Nanobody design against a Planosporangium anti-sigma factor antagonist

Target, the anti-sigma factor antagonist from Planosporangium: MQVVVVPTGADSVQLAVIGEVDCITSPRLKARLWWALAEFDPRELVVDLSGVSFLDSTGRGALLYGWRIAQRHNCQLTVADPQPRVLAMLRIAGVAAHLGLDAAHS

Starting nanobody (both chains are numbered sequentially): QVQLQESGGGLVQAGGSLRLSCAASGSISRIYLAGWYRQAPGKQREFVAISYEGKTIYAGSVKGRFTISRDNAKNTVYLQMNSLEPEDTAVYYCNVLPRSGKYWGQGTQVTVSA

Backbone model:
Amino acid sequence: MQVVVVPTGADSVQLAVIGEVDCITSPRLKARLWWALAEFDPRELVVDLSGVSFLDSTGRGALLYGWRIAQRHNCQLTVADPQPRVLAMLRIAGVAAHLGLDAAHS
Amino acid sequence: QVQLQESGGGLVQAGGSLRLSCAASGSISRIYLAGWYRQAPGKQREFVAISYEGKTIYAGSVKGRFTISRDNAKNTVYLQMNSLEPEDTAVYYCNVLPRSGKYWGQGTQVTVSA
Repeated sequence: MQVVVVPTGADSVQLAVIGEVDCITSPRLKARLWWALAEFDPRELVVDLSGVSFLDSTGRGALLYGWRIAQRHNCQLTVADPQPRVLAMLRIAGVAAHLGLDAAHS
Repeated sequence: QVQLQESGGGLVQAGGSLRLSCAASGSISRIYLAGWYRQAPGKQREFVAISYEGKTIYAGSVKGRFTISRDNAKNTVYLQMNSLEPEDTAVYYCNVLPRSGKYWGQGTQVTVSA
């Protein structure tokens, strides 16, 4: 799994995730989310999942962890472009709504 | 609004080469990140390559055979595909991240015959 951090403006960052997010790789995703927030102090952080082929419950937990950290830093964390199977995983327990995927109401 | 058009796909024999192009048009000032993805019938979308700020990342299955590049003056992204294999058969999609909102092309078919 690789993570690419791209500042896209004065207050915005895109974090592109490539590969599989599971119990082995999710600690690195958490660390990269924390680092991006600390390094750039953005108001918006988009986690781009277009390169993610698999994401399980530990990956869902890592994204929710990052969302909670972002909230404490006055940063809106959202997720973009999950494949259908990944989106279905993120919808479990209403997590997708926190991540901006279901218009924040599902 | 940004529109993407892929071209350069087609039928090629194994061991052959193709060069895909992805031309961005519309209201676009800069491309921060560009990528190529592919989807074969009955399979999930697979990451192929991304380019961002002078760096590149490739999927293990294409590393050494494929090269992503771009021409910022033309707002065009390329994928040079060498040593093609039947397993590379898929619809190839490009995407770009300008300032905000990620945009996807409609896809171009690549078919590699034995």

All structures and effects on binding are computed predictions, presumably sensible estimates but not measurements.

1. With I57N in CDR2, the modelled interface deteriorates sharply from that of the starting design. I57 rests against the target's Q2 and I18, and with asparagine there the nanobody cannot be placed reliably. A polar amide is probably a poor substitute for a hydrocarbon side chain next to I18. The starting sequence remains the working design.

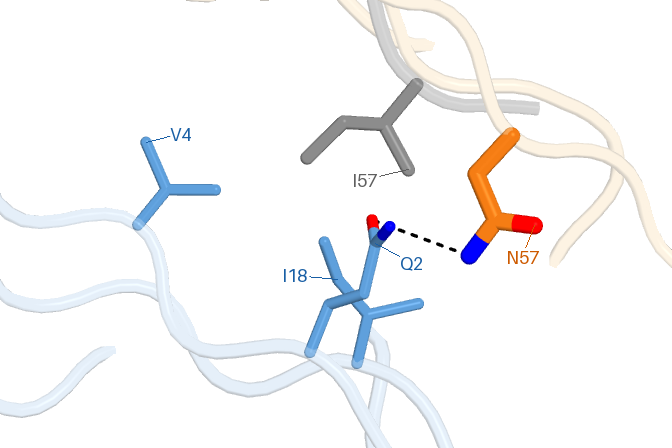
I57N, with the old side chain in gray, the new one in orange and target residues Q2, V4 and I18 in blue. Only one of the repeated predictions is pictured each time, with dashes for its possible hydrogen bonds; the text counts only contacts that most of the models share.

2. R99T/K102N, both in CDR3, underperforms badly in silico and is dropped. R99 only grazes the target's T8, whereas K102 forms a salt bridge with target D48 and a hydrogen bond with S50. The variant has no dependable binding mode. Losing the long, charged lysine is the likelier cause, although the two changes are not separated here.

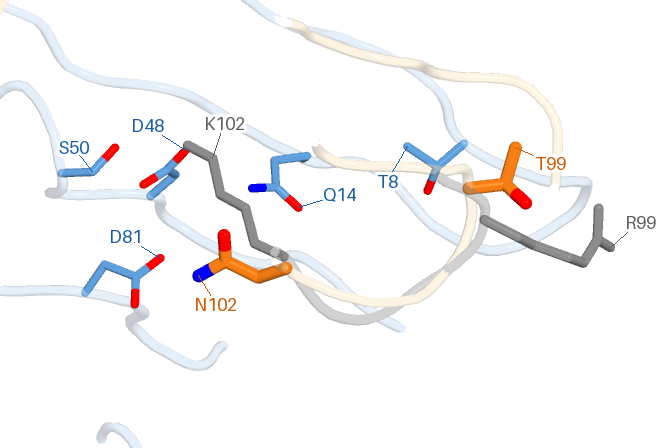
R99T/K102N laid onto the earlier design's pose, with target residues T8, Q14, D48, S50 and D81.

3. L33F in CDR1 makes the modelled interface deteriorate, so leucine stays. L33 lies just within reach of the target's V4, V6 and A16. A larger hydrophobic residue could in principle fill that space, but the phenylalanine variant's position on the target is uncertain. The rigid ring may be the wrong shape for the gap.

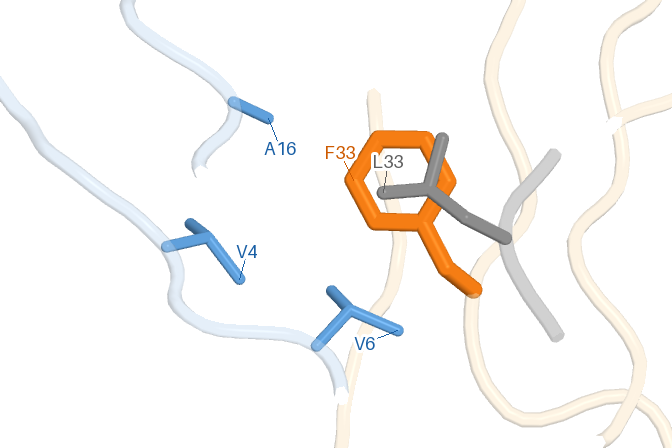
L33F beside target residues V4, V6 and A16.

4. L33I/L97W performs about as well in silico as the working design. Isoleucine at 33 sits against the target's V6 and Q14, where leucine made only glancing contacts nearby. In CDR3, tryptophan keeps L97's contacts with target T8 and Q14 and also reaches V46. The added contact brings no clear predicted gain, and neither change is kept.

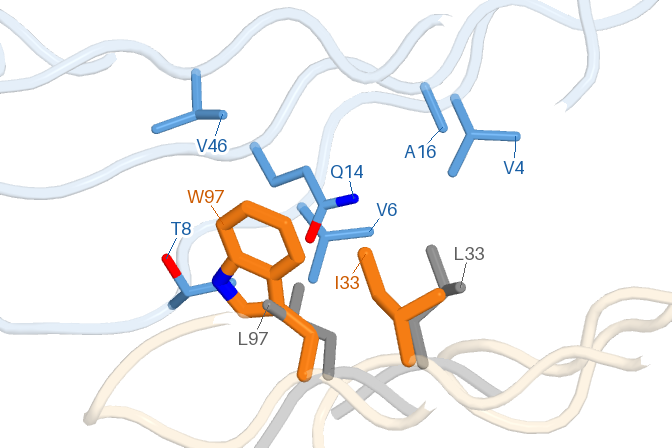
L33I/L97W with target residues V4, V6, T8, Q14, A16 and V46.

5. With I57Y/L97I, the modelled interface deteriorates severely, and the pair is discarded. In the working design, I57 meets the target's Q2 and I18 while L97 meets its T8 and Q14. The variant cannot be positioned well enough to assign new contacts. Tyrosine may be too bulky at 57, though the different branching of isoleucine at 97 could also contribute.

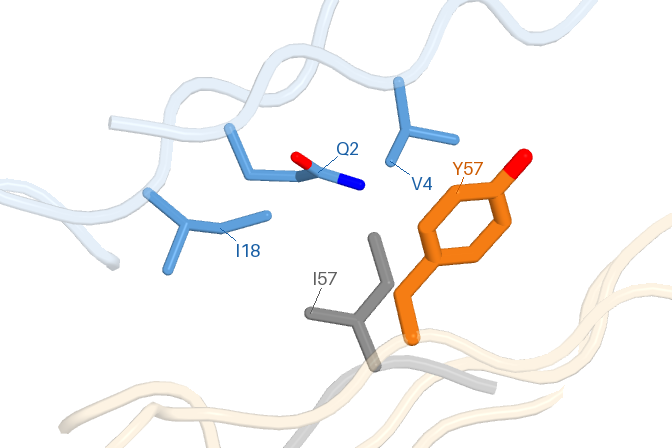
I57Y near target residues Q2, V4 and I18.

6. Y32A/K102R underperforms the working design by a wide margin in silico and is not kept. Alanine removes a CDR1 tyrosine that lies against the target's V6 and T8 and hydrogen-bonds to the T8 backbone. Arginine preserves the charge at 102, but its broad guanidinium group may not fit target D48 and S50 as lysine does. No convincing complex emerges, and either change could be responsible.

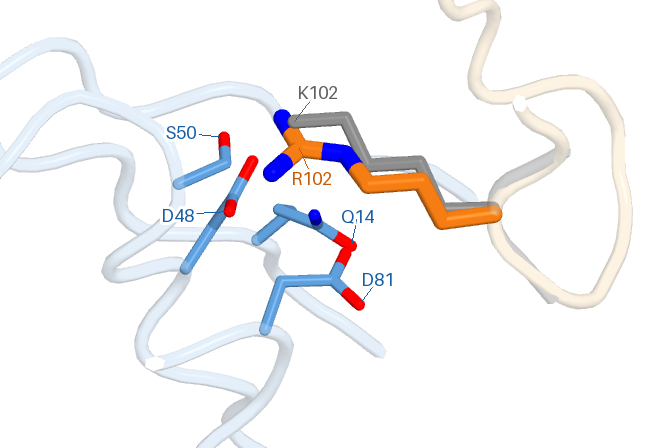
K102R superimposed on the earlier design's pose, with target residues Q14, D48, S50 and D81.

7. Y32D/I57Y causes a large deterioration of the modelled interface and is set aside. Aspartate puts a short, charged side chain where Y32 covered the target's V6 and T8, and tyrosine again replaces the isoleucine beside target Q2 and I18. The nanobody's placement becomes unreliable. Both variants containing I57Y fare very poorly, but each has a second change that may share the blame.

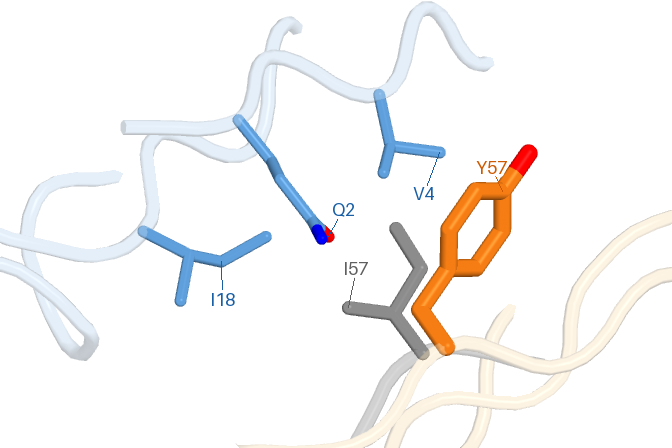
I57Y shown with Q2, V4 and I18 of the target.

8. Y32S/L97F underperforms in silico, leaving the working design as it is. Serine is probably too small to cover the target's V6 and T8 as Y32 does, while phenylalanine introduces a ring where L97 meets target T8 and Q14. The predicted arrangement is too uncertain to show what either new side chain touches.

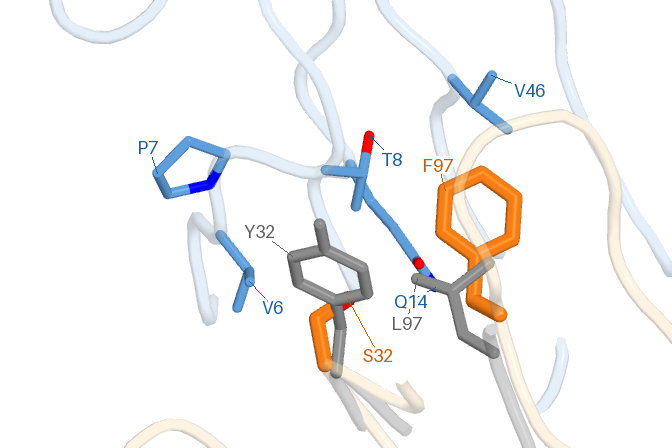
Y32S/L97F with target residues V6, P7, T8, Q14 and V46.

9. Y52P/L97F comes out roughly level with the working design in silico and is not adopted. In CDR2, proline keeps Y52's contact with target V4 but loses V6, and F97 keeps target Q14 but loses T8. Elsewhere, the binder's Y32, I50 and K102 lose close packing with target V6, I18 and D48, respectively. The contacts do not explain why this costs so little. Since L97F is tolerated here, Y32S looks the likelier problem in variant 8.

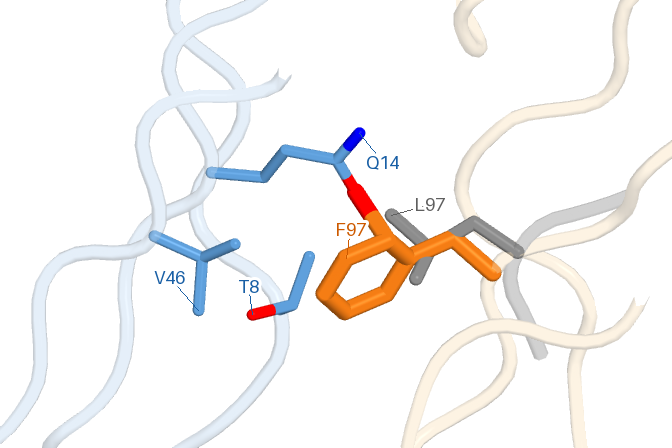
L97F beside target residues T8, Q14 and V46.

10. With Y32I, the modelled interface improves, and this variant becomes the working design. Tyrosine's close contact with the target's V6 and T8 and its hydrogen bond to the T8 backbone give way to light contact with V6, P7 and T8. These contacts do not account for the gain. A compact hydrophobic residue may simply suit this part of CDR1, and the hydrogen bond appears dispensable.

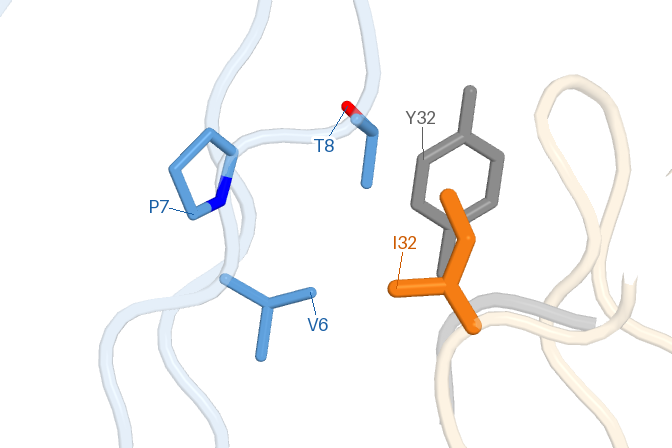
Y32I next to target residues V6, P7 and T8.

11. Y52F/I57V underperforms the new working design in silico and is dropped. F52 retains tyrosine's contacts with the target's V4 and V6. Valine, one carbon smaller than isoleucine, only brushes target Q2, V4 and I18, whereas I57 sat firmly against Q2 and I18. Looser packing at 57 is a plausible cause, though the missing hydroxyl at 52 cannot be excluded.

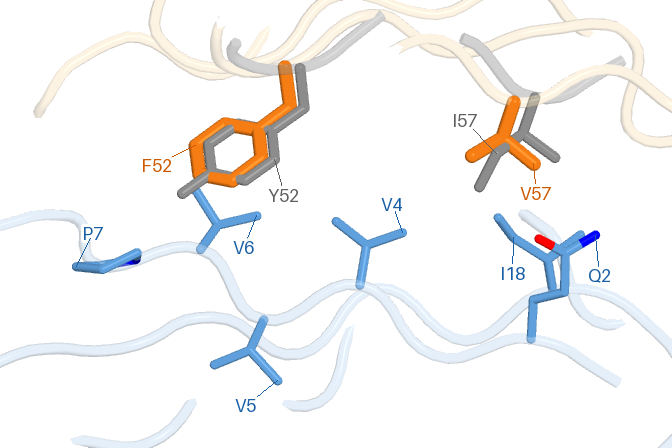
Y52F/I57V with target residues Q2, V4, V6 and I18 among those drawn.

12. Y52W/L97N improves the modelled interface greatly, and both changes join I32 in the working design. Tryptophan presents a broader ring to the same target valines, V4 and V6. Asparagine trades leucine's packing against target T8 and Q14 for a hydrogen bond to Q14. The binder's L33 also settles against target V6, while its I50 eases away from I18. Fuller cover of the valines and an amide partner for glutamine could both help, but neither change is tested alone.

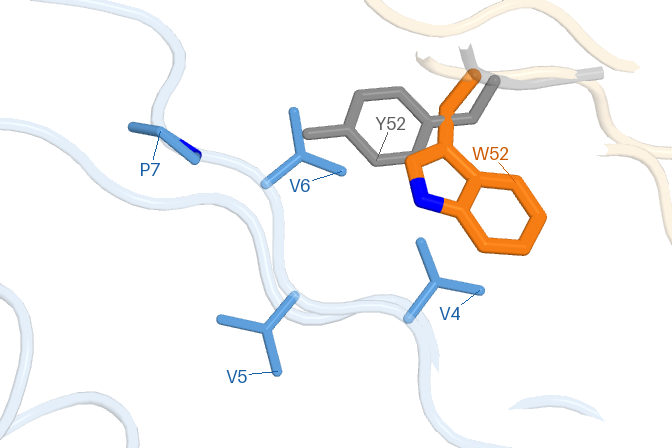
Y52W beside target residues V4, V5, V6 and P7.

13. K102M underperforms heavily in silico, so lysine is retained. In the working design, K102 now forms salt bridges with the target's D48 and D81 and a hydrogen bond with S50. Methionine has a similar reach but no charged amine, and the variant finds no trustworthy position on the target. This single change suggests that the amine is what matters, and supports the reading of variant 2.

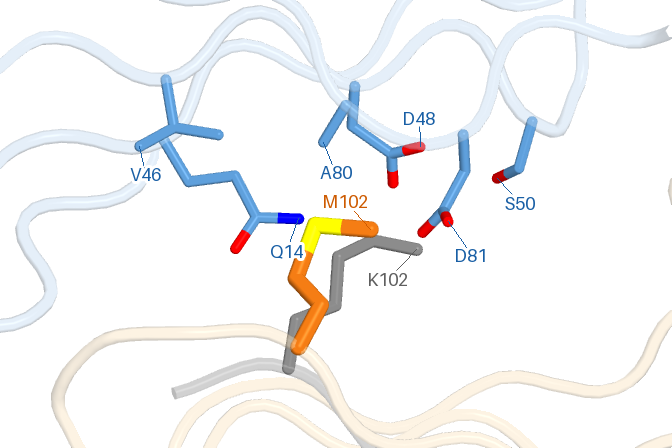
K102M with target residues Q14, V46, D48, S50, A80 and D81.

14. With S100Y in CDR3, the modelled interface is neither clearly better nor worse, and the change is not carried forward. S100 only skims the target's T8, while tyrosine lies against target G9 and hydrogen-bonds to the backbone of A10. Extra contact with this loop seems to add little, perhaps because it lies at the edge of the site.

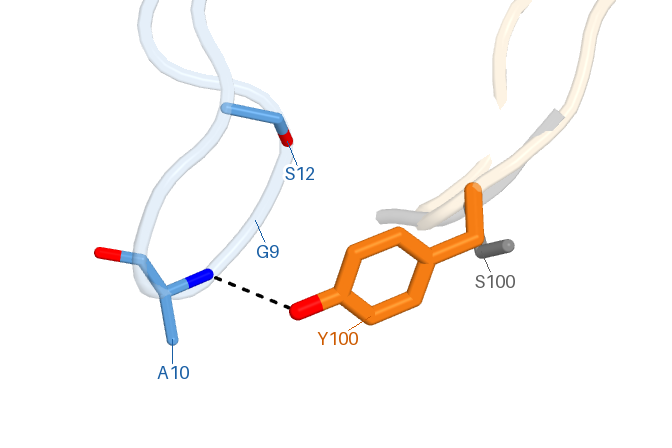
S100Y near target residues G9, A10 and S12.

15. I50L/E53L, both in CDR2, roughly matches the working design in silico and is not kept. I50 has only faint contact with the target's A16 and I18, and leucine there leans on V4 instead. E53 is marginally in touch with target V6 and P7, and leucine fits more closely against V6. Both positions appear to accept leucine, without a net predicted benefit from the pair.

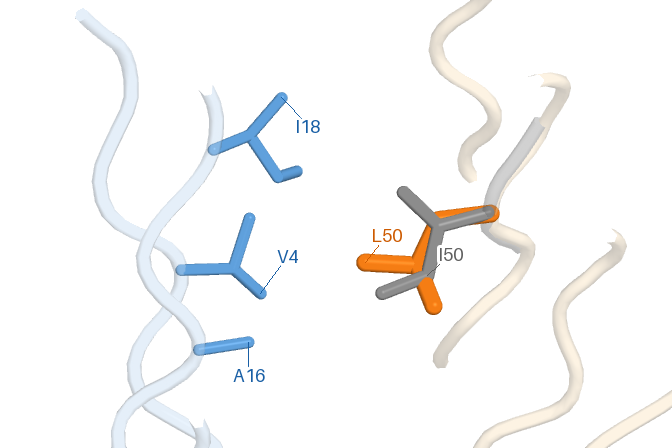
I50L with target residues V4, A16 and I18.

16. Under L33F/N97H, the modelled interface deteriorates steeply, and both changes are rejected. L33 now nestles against the target's V6 and Q14, and N97 hydrogen-bonds to that same glutamine. Rings at both positions may crowd this area, though the variant gives no reliable structure to check. L33F was already unfavorable alone in variant 3, so the effect of histidine remains unclear.

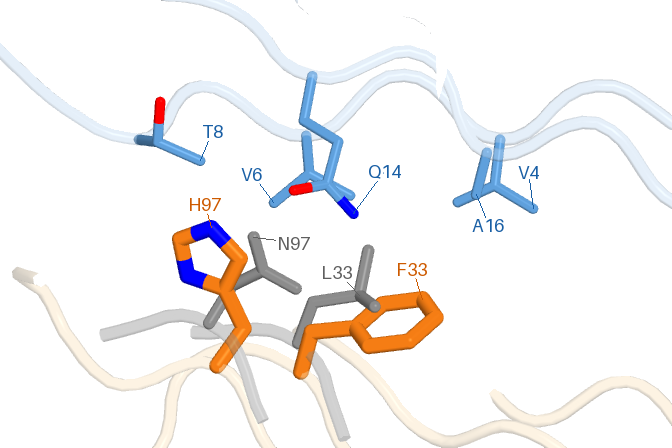
L33F/N97H with target residues V4, V6, T8, Q14 and A16.

17. I57L/N97Q underperforms in silico, and the working design stands. Glutamine preserves the hydrogen bond from position 97 to the target's Q14. Leucine at 57 keeps contact with target Q2 but loses I18. As in variant 11, a poorer result accompanies weaker contact with I18, suggesting that isoleucine's shape matters, although the longer amide at 97 may carry its own cost.

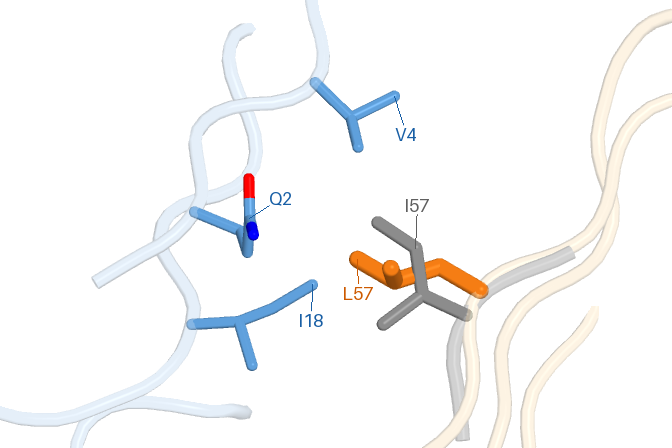
I57L beside target residues Q2, V4 and I18.

18. I32S makes the modelled interface deteriorate drastically, so isoleucine stays. I32 rests against the target's T8 in the working design, and with serine there is no well-defined complex. Together with the alanine, aspartate and serine changes in variants 6 to 8, this suggests that position 32 needs a sizeable nonpolar surface.

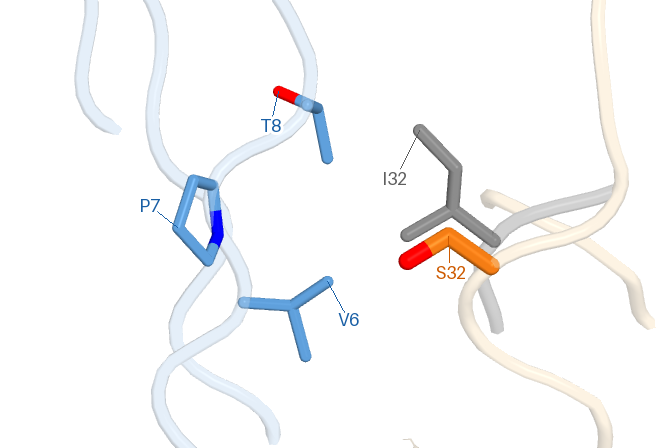
I32S next to target residues V6, P7 and T8.

The best design overall is variant 12, which carries Y32I/Y52W/L97N. It far outperforms the starting nanobody in silico, and its interface is predicted with confidence.

Final sequence: QVQLQESGGGLVQAGGSLRLSCAASGSISRIILAGWYRQAPGKQREFVAISWEGKTIYAGSVKGRFTISRDNAKNTVYLQMNSLEPEDTAVYYCNVNPRSGKYWGQGTQVTVSA

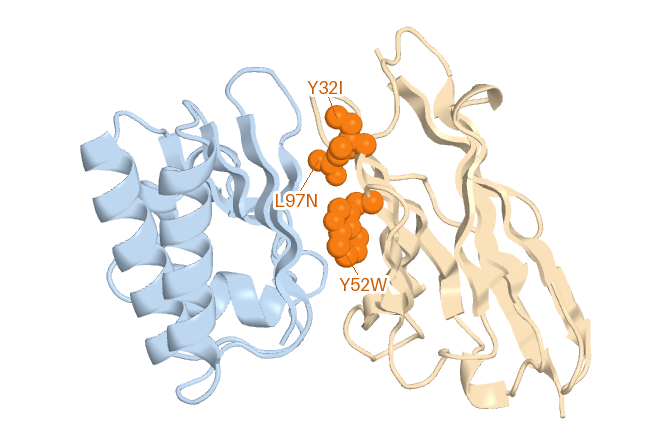
The whole final complex, with the target in pale blue, the binder in pale orange and the side chains changed by Y32I/Y52W/L97N as orange spheres.

The predictions favor a binder that covers the target's hydrophobic strand residues V4, V6 and I18 with well-fitted nonpolar side chains. On the binder, W52 lies over the valines, L33 meets V6, and I57 and framework F47 meet I18. Isoleucine is also the best residue tried at binder position 32, beside the target's T8.

On the polar part of the site, the predictions favor lysine at binder position 102, paired with target D48, D81 and S50. A short amide at 97 suits target Q14, though its benefit is seen only together with W52. The nanobody's framework supplies further contacts that no variant probes: Y37 with target S50, R45 with S50, D81 and Q83, W104 with S50 and D81, and Q44 with S53 and Q83.

The changes to avoid, on these predictions, are removing the charge at binder position 102, putting a small or small polar residue at 32, and placing phenylalanine at 33. Every variant that replaces I57 also fares worse, although only asparagine is tested alone. Added contact from positions 50, 53 and 100 gives no clear advantage, so predicted binding seems to depend more on matching shape and charge at the key positions than on touching more of the target.